The surface that this binder covers is a patchwork of oily side chains, prolines and a few charges, formed by several helices of the target and the loops between them. The target is a predicted metal-binding protein from Methanopyrus, and the sequence shown may be only one domain of it. The binder is a small protein of 79 residues built from four helices. Everything said here about structures and outcomes is computed by a model; none of it has been measured in an experiment.

The target sequence: MSRKALMPCTGMSPNGFVSRVVVAELSEEEGIPSICPPATAAGKEKFLELLKRVEVLAVAGCDYNCPARILREKAGKEPSETVFVSDVSEETGVDADSLYELTEANRELVKEVKRRVKELL
The starting binder sequence: GYEFLLKLAKKILKNPKISIEEIFKEIAKNSKSKEEAAENYRKLVFLVFELAKSTRKKLFEDAAERGAYMIKLYIDENQ

Computed backbone of the complex, before any changes:
């Protein structure tokens, strides 16, 4: 548990929204920290060291892969695993359709993405 | 100004498949610095939140801060 952290997508897209809901719900349910971008140099050196020591599970919205880009920039490392909401969408035939609310499609996709991320914990 | 952000927010709500790169490009084009671009991105996210009448304020606040960081990185990579 303390060796893993979750990192969501930054995008203003339906897949990005799904990613953030998944991470928020799993973090609450499983007690796993969610990674935020490092804020300032003051008081954040311990955060960067922790980031280097934990396994990061990324939930990316699309192939732009914001979580990996941020992690490389801040910690010089790759996520241990990445779940792409776009891949899950393709495999299930469910398309996220709102960037701001849990529609039926968004809920279905959140459910399946959560299941896959939990398998990697 | 504000007018460009409002127009972009409405475009995002009308076409939610618009890519993050397209959004970043539009903001960068209308910003004088990466710091201004980051602030414009935060404003954009809050405009989308307000126009959508979303109940998920904390998720939008989180998206704003993450995107504000990411757009600065985008600009650095695309100078």

Three stretches of target loop matter at the outset: one around M12, one around Y64, and one that includes L99, Y100 and L102. Helical residues flank them, among them P14, F17 and R20 on one side and C66, R69, I70, E73 and K74 on another. On the binder, helix 1 reaches L99 and Y100 through I12 and L13. Helix 2 meets Y64, helix 3 covers M12 and Y100, and helix 4 runs across much of the rest. Each mutant below makes one replacement in the parent sequence, meaning the best design so far. Try to guess each result before reading on.

Binder residue I12 sits in helix 1, where its branched, oily side chain rests against the target's L99. What happens in the mutant I12F, which puts an aromatic ring there?

The mutant comes out far behind in the prediction, so the parent sequence keeps I12. The model cannot place the mutant on the target with any certainty, which leaves no new contacts to interpret. A likely reason is size: phenylalanine is bulkier than isoleucine, and the space here may not admit a ring.

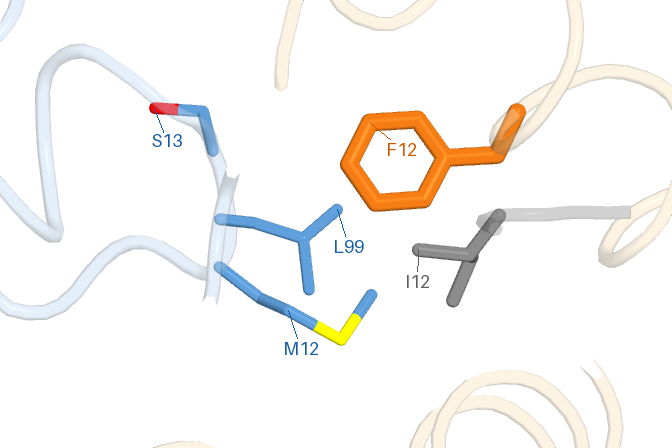
Close-up of I12F beside target residues M12, S13 and L99, with the old side chain in gray, the new one in orange and the target in blue. In every panel, a dashed line is a polar contact in that particular model; the text goes by what most predictions agree on, which may be fewer bonds.

Now take I20, near the start of the binder's helix 2, where it leans on the target's Y64. What does the replacement I20P do, given that proline is stiff and cannot donate a backbone hydrogen bond?

This mutant is predicted to bind far better, and it becomes the new parent sequence, so every later mutant carries P20. The proline still sits against Y64 and also reaches C62. Elsewhere, the binder's K17 forms a salt bridge with D95, F24 settles on Y64 and S54 meets Y100, while I12 loosens from L99, L13 leaves Y100 and R56 leaves L102. Proline is often well tolerated in the first turn of a helix, so its stiffness may help to hold this end of helix 2 in a good position.

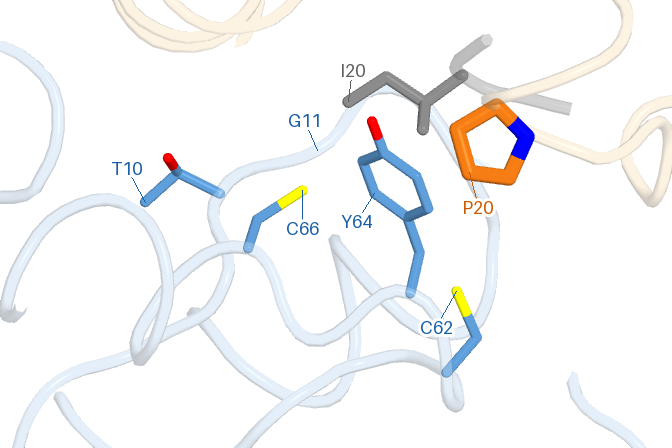
Close-up of I20P with target residues T10, G11, C62, Y64 and C66.

E77 lies near the end of the binder's helix 4 and pairs its negative charge with the positive charge of the target's R69. What follows from E77I, which swaps that charge for an oily side chain?

Predicted binding is about unchanged, and the parent sequence stays as it is. I77 only grazes R69, and the salt bridge is gone. Charged groups at a surface must give up water in order to pair, so this salt bridge may bring little net gain.

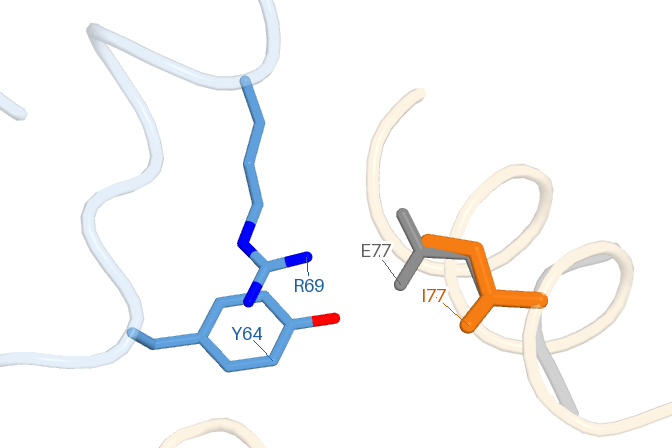
Close-up of E77I with target residues Y64 and R69.

P16 is in the loop between the binder's helices 1 and 2, and it sits against another proline, the target's P14. How does P16A fare, with its much smaller side chain?

The prediction hardly moves, and P16 remains in the parent sequence. A16 makes only slight contact with P14 and A96. The proline's contact is probably a minor one that the rest of the interface can do without.

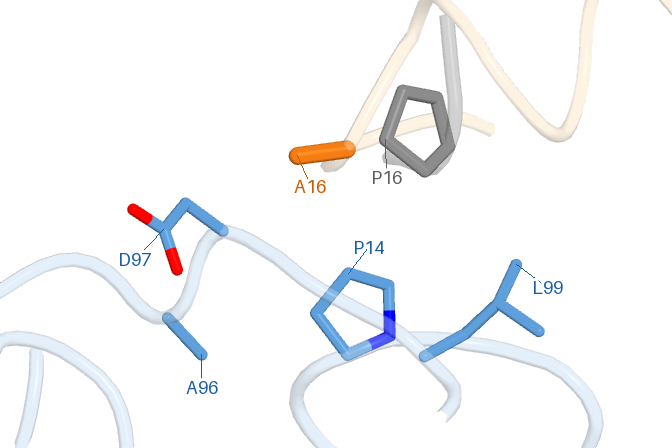
Close-up of P16A with target residues P14, A96, D97 and L99.

A63, in helix 4, is a small side chain tucked against the target's M12. What does A63K do, with a long chain that ends in a positive charge?

It is expected to be a much weaker binder, and the replacement is dropped. No reliable placement on the target emerges, so there are no new contacts to describe. Lysine is both far larger than alanine and charged, and either property could be a poor match for a close, oily contact with methionine.

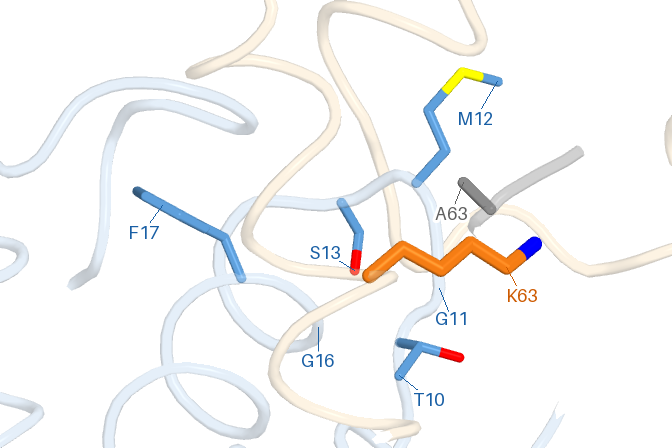
Close-up of A63K, the mutant laid onto the earlier design's pose, with target residues T10, G11, M12, S13, G16 and F17.

Return to position 12. In the current parent sequence, I12 makes only light contact with the target's M12 and L99. What does I12V change, given that valine is one carbon shorter?

Next to nothing: the mutant ranks level with its parent, which keeps I12. V12 touches the same two residues just as lightly. Valine is branched and oily like isoleucine, so the character of the position is preserved, in contrast to the bulky ring of I12F.

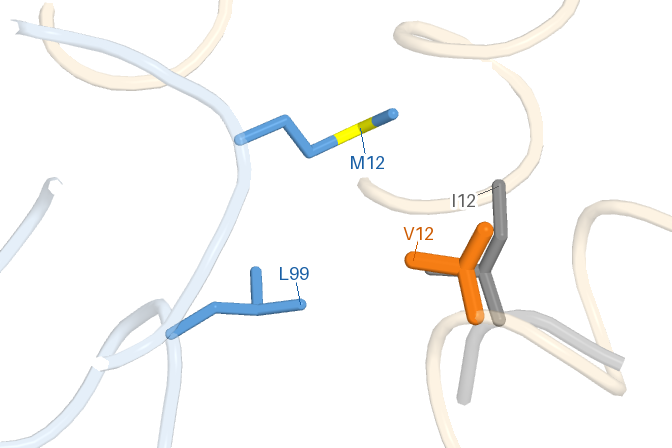
Close-up of I12V with target residues M12 and L99.

V45, in the binder's helix 3, lies against the target's M12. What if the side chain grows by one carbon, as in V45I?

Predicted binding is essentially unchanged, and the parent sequence retains V45. I45 still lies against M12. Nearby, P16 now meets L99, while F60 shifts its contact from L99 to M12. Isoleucine resembles valine in shape and oiliness, and the interface seems able to absorb the small difference.

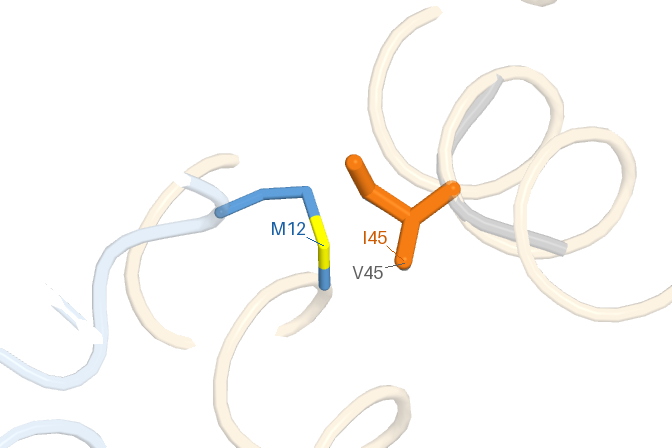
Close-up of V45I with target residue M12.

F60, in helix 4, places its ring against the target's L99 and Y100. What becomes of the interface in F60Q, where a polar side chain takes over?

The mutant falls far behind in the prediction, and F60 stays. Q60 keeps no lasting contact with the target. The binder's Y41 gains M12, but D62 loses P38, A63 loses M12 and R66 loses C66. Glutamine's polar end is a poor partner for a leucine and an aromatic ring, which may be why the neighborhood loosens.

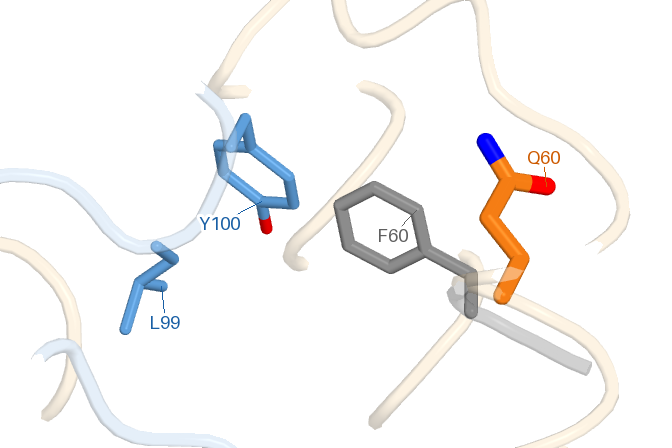
Close-up of F60Q with target residues L99 and Y100.

P16, the loop residue beside the target's P14, comes up again. What does P16S do, now with a small polar side chain?

Its predicted binding is about the same as before, and the parent sequence is kept. S16 merely brushes P14 and A96, much as alanine does in P16A. Neither the proline's shape nor its oiliness appears essential here.

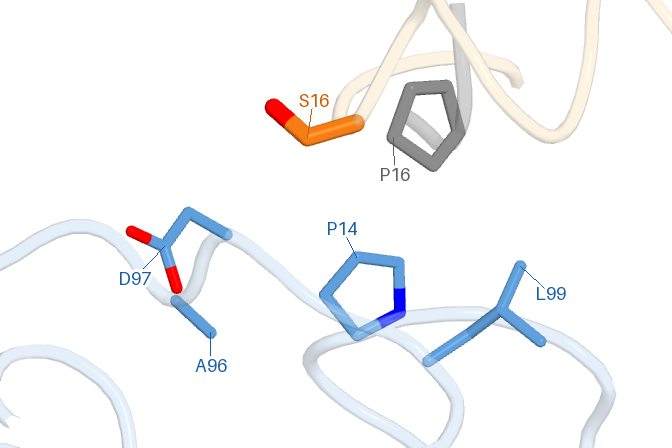
Close-up of P16S with target residues P14, A96, D97 and L99.

R56 sits in the loop between helices 3 and 4. Its long side chain lies along the target's F17 and makes a hydrogen bond to the backbone of Y100. What does the short, uncharged threonine of R56T do instead?

It is predicted to bind worse, a plain loss though not among the largest, so R56 is retained. T56 has only a faint contact with Y100, and the contact with F17 disappears. Threonine is probably too short to do both of arginine's jobs.

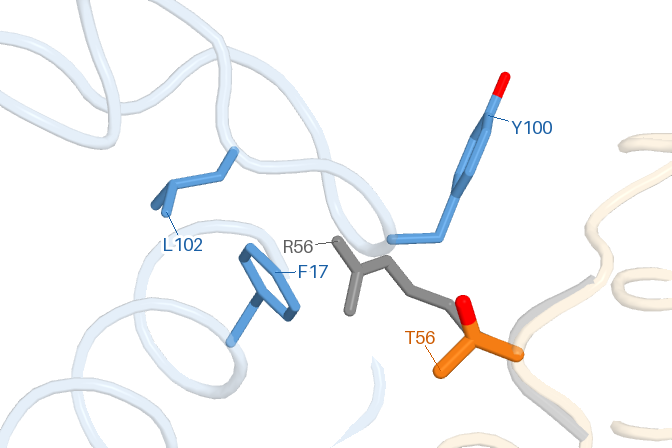
Close-up of R56T with target residues F17, Y100 and L102.

Back in helix 3, V45 still rests on the target's M12. What does V45M do, setting one methionine against another?

Predicted binding is greatly reduced, and the parent sequence does not change. M45 does still meet M12, so the loss is not at that contact. Instead, V48 lets go of M12, R56 of F17 and F60 of L99. Methionine is longer and more flexible than valine or isoleucine, and it may push these neighbors out of place.

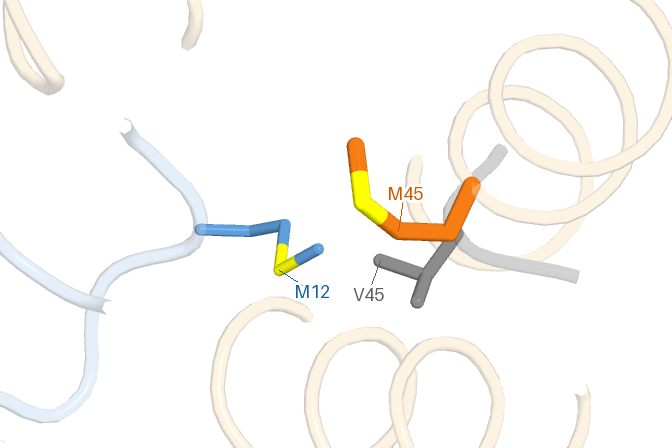
Close-up of V45M with target residue M12.

M70, in helix 4, is a busy residue, touching Y64, C66, R69 and I70 of the target. What happens in M70W, which brings in the largest of the natural side chains?

The mutant is expected to be a far weaker binder, and M70 is kept. The model finds no trustworthy placement for it, so the contacts cannot be compared. A wide, rigid ring system may simply not fit where a slim, flexible methionine is already surrounded.

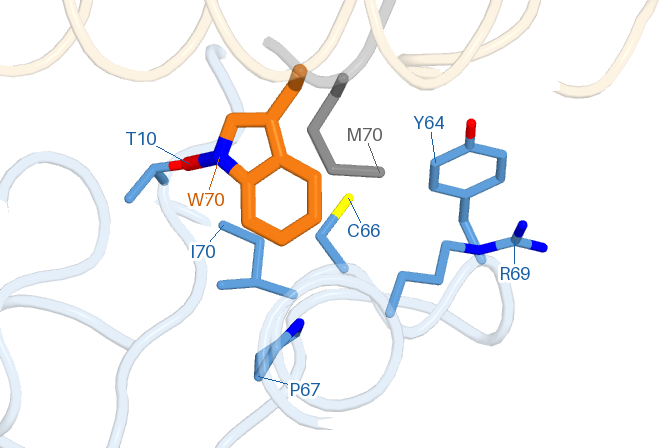
Close-up of M70W with target residues T10, Y64, C66, P67, R69 and I70.

F60 faces the target's L99 and Y100, as before. What does F60L do, exchanging the ring for a smaller side chain that is still oily?

The mutant and its parent come out nearly even, so F60 stays. L60 itself holds no steady contact with the target, yet the binder's V48 and F49 both move onto L99, while R56 gives up F17. Those two new oily contacts may make up for the ring. Set beside F60Q, the result suggests that oiliness matters more here than aromaticity.

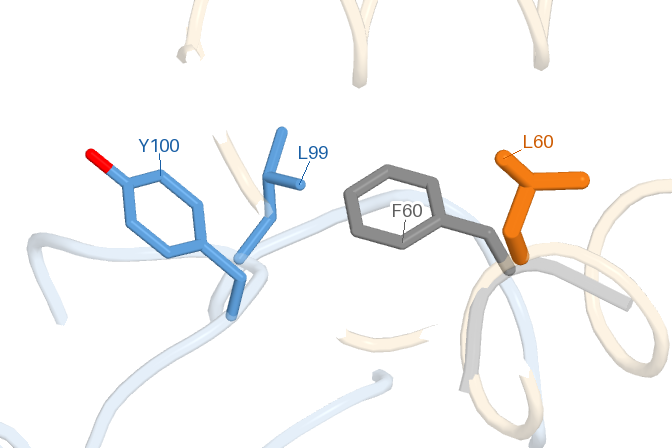
Close-up of F60L with target residues L99 and Y100.

Y41, in helix 3, only skims the target's M12. What does Y41D do, replacing a large aromatic side chain with a short, negatively charged one?

It comes out far behind in the prediction and is not adopted. No dependable placement is found. So slight a contact does not explain so large a loss. Part of the cause may lie within the binder, if the tyrosine helps to hold its helices together, but the contacts cannot show this.

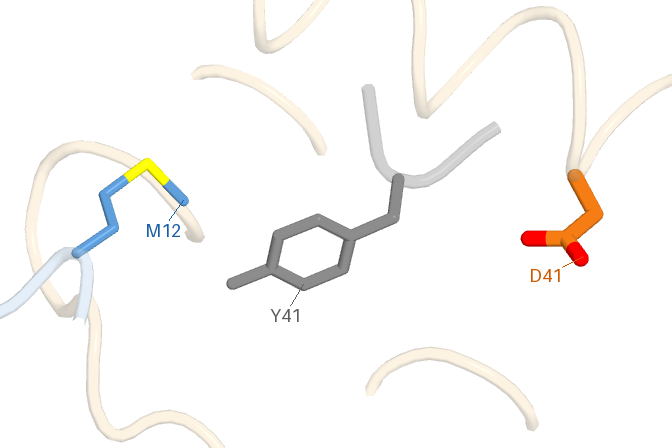
Close-up of Y41D, the mutant laid onto the earlier design's pose, with target residue M12.

F24, in helix 2, sets its ring against the ring of the target's Y64. What does F24E do, with a negative charge in that place?

Predicted binding is sharply reduced, and F24 remains. Again the mutant has no pose that can be relied on. A charged side chain is a poor substitute for an oily ring beside tyrosine, which is the likely trouble.

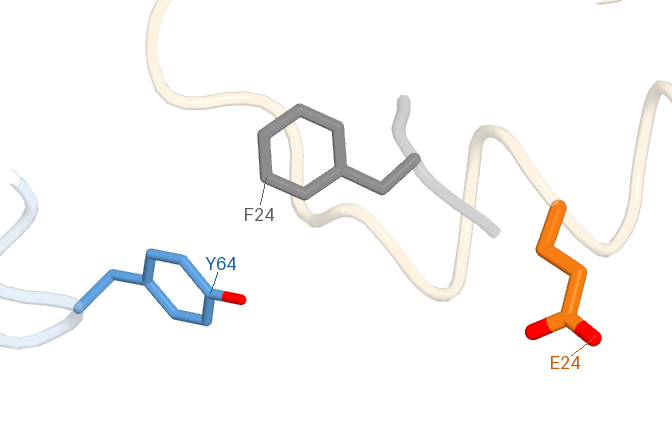
Close-up of F24E, the mutant laid onto the earlier design's pose, with target residue Y64.

A52 is close to the end of helix 3, where its methyl group touches the target's Y100. What does A52G do, removing just that methyl group?

Small as it is, the replacement is predicted to make binding far worse, and the parent sequence holds. G52 has little more than a trace of contact with Y100. The binder's L13 and S54 pick up Y100, the latter by a hydrogen bond to its backbone, and F60 gains M12. In exchange, E21 leaves Y64, L59 leaves Y100 and R56 loses its hydrogen bond. Glycine makes a helix more flexible, so a less steady helix 3 may account for the reshuffling.

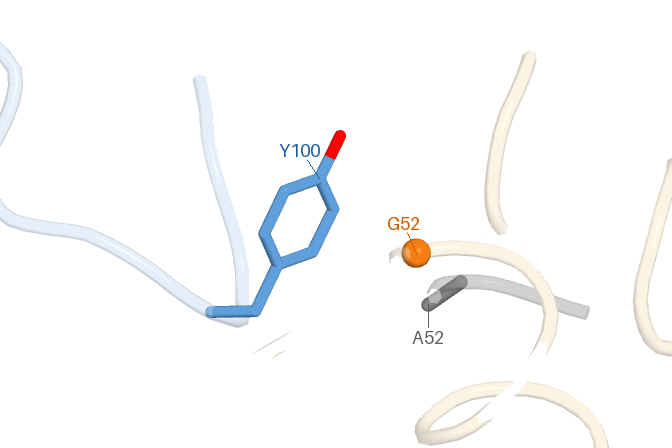
Close-up of A52G with target residue Y100.

R56 is still lying along F17 and hydrogen-bonded to the backbone of Y100. What does R56N do, with a side chain that is polar but short and neutral?

The mutant is expected to bind much worse, and arginine is kept once more. N56 does no more than brush the target's R20. In helix 4, A63 loses M12, and R66 loses both C66 and I70. As with R56T, the likely problem is the loss of arginine's reach; the contacts do not settle why asparagine ranks lower against the parent than threonine does.

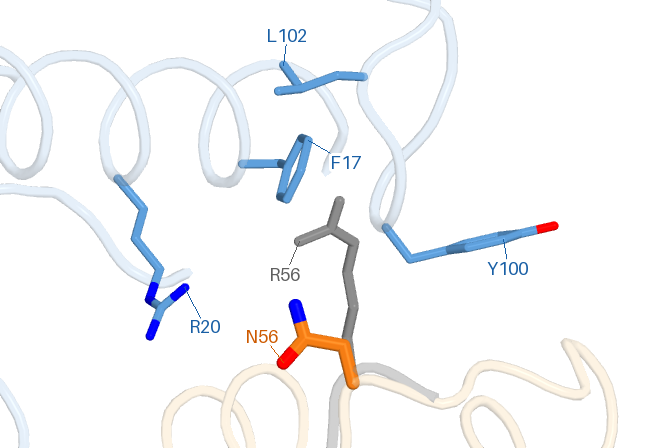
Close-up of R56N with target residues F17, R20, Y100 and L102.

F24 and the target's Y64 are in view again. What does F24L do, keeping the position oily but removing the ring?

It is predicted to bind far worse, and F24 stays in the parent sequence. L24 does still rest on Y64, and the binder's Y41 and L73 gain M12 and I70. However, P20 loses Y64, and L59 loses both R20 and Y100. Since oiliness alone does not rescue the position, the flat aromatic ring itself probably matters next to Y64.

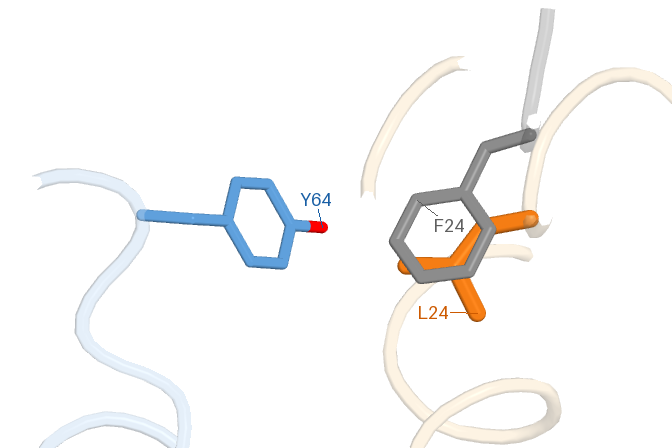
Close-up of F24L with target residue Y64.

Finally, look at Y69 in helix 4, which lies against the target's A41, I70 and K74. What does Y69F do, keeping the ring but removing its hydroxyl group?

The mutant comes out ahead in the prediction, by a clear margin, and it replaces the parent sequence. F69 keeps all three contacts and adds E73. The binder's R66 now makes a hydrogen bond to the backbone of C9, though it gives up P37. Tyrosine's hydroxyl has no recorded partner on the target, so shedding a polar group that prefers water may favor burial of the ring.

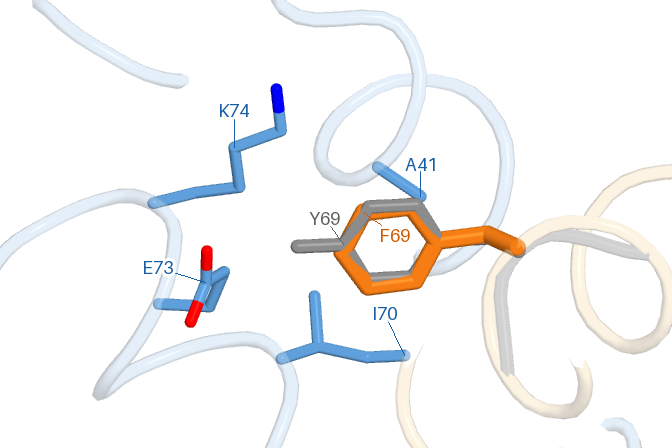
Close-up of Y69F with target residues A41, I70, E73 and K74.

The best design overall is therefore the starting sequence with two replacements, I20P and Y69F. It is predicted to bind far better than the start, and its modelled interface is a confident one.

The final binder sequence: GYEFLLKLAKKILKNPKISPEEIFKEIAKNSKSKEEAAENYRKLVFLVFELAKSTRKKLFEDAAERGAFMIKLYIDENQ

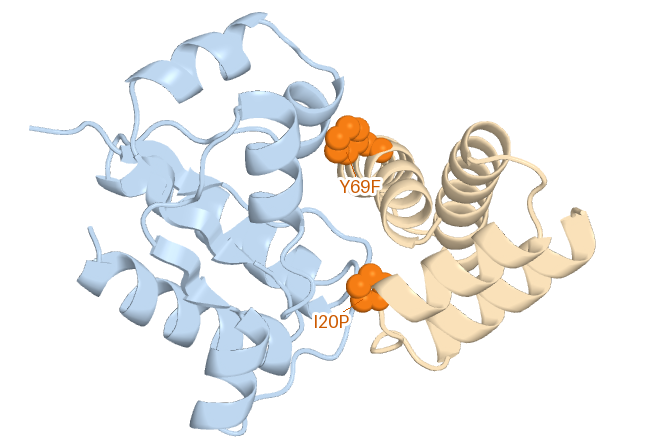
The whole final complex, with the target in pale blue, the binder in pale orange and the side chains that differ from the start shown as orange spheres.

What, then, does this target want from a binder? The predictions favor an oily core of side chains chosen for fit as much as for oiliness. Beside the target's Y64, position 24 calls for phenylalanine, since both a charged and a smaller oily replacement cost a great deal. Position 20, at the start of the same helix, favors proline over isoleucine. Around M12 and L99, position 45 accepts valine or isoleucine but not the longer methionine, and position 12 accepts isoleucine or valine but not phenylalanine. Position 60, facing L99 and Y100, needs an oily side chain, and phenylalanine and leucine serve about equally well.

Some positions depend on size or reach. Position 56 favors arginine, which spans F17 and the backbone of Y100; two shorter side chains both fall behind. Alanine suits positions 52 and 63, and methionine suits position 70, though each rests on a single comparison: glycine, lysine and tryptophan respectively. Position 69, over A41, I70, E73 and K74, favors a ring without a hydroxyl group.

Other positions are forgiving. Proline, alanine and serine rank alike at position 16, and position 77 does about as well without its salt bridge to R69. The salt bridges from K17 to D95 and from D62 to R20 appear in the final model, but no replacement tests either residue directly.

The things to avoid are charge at positions 24, 41 and 63, a polar side chain at position 60, and extra bulk at positions 12 and 70. Keeping an old contact is also no guarantee: V45M and F24L both hold on to theirs and still rank far behind, so a replacement has to be judged by what it does to its neighbors as well.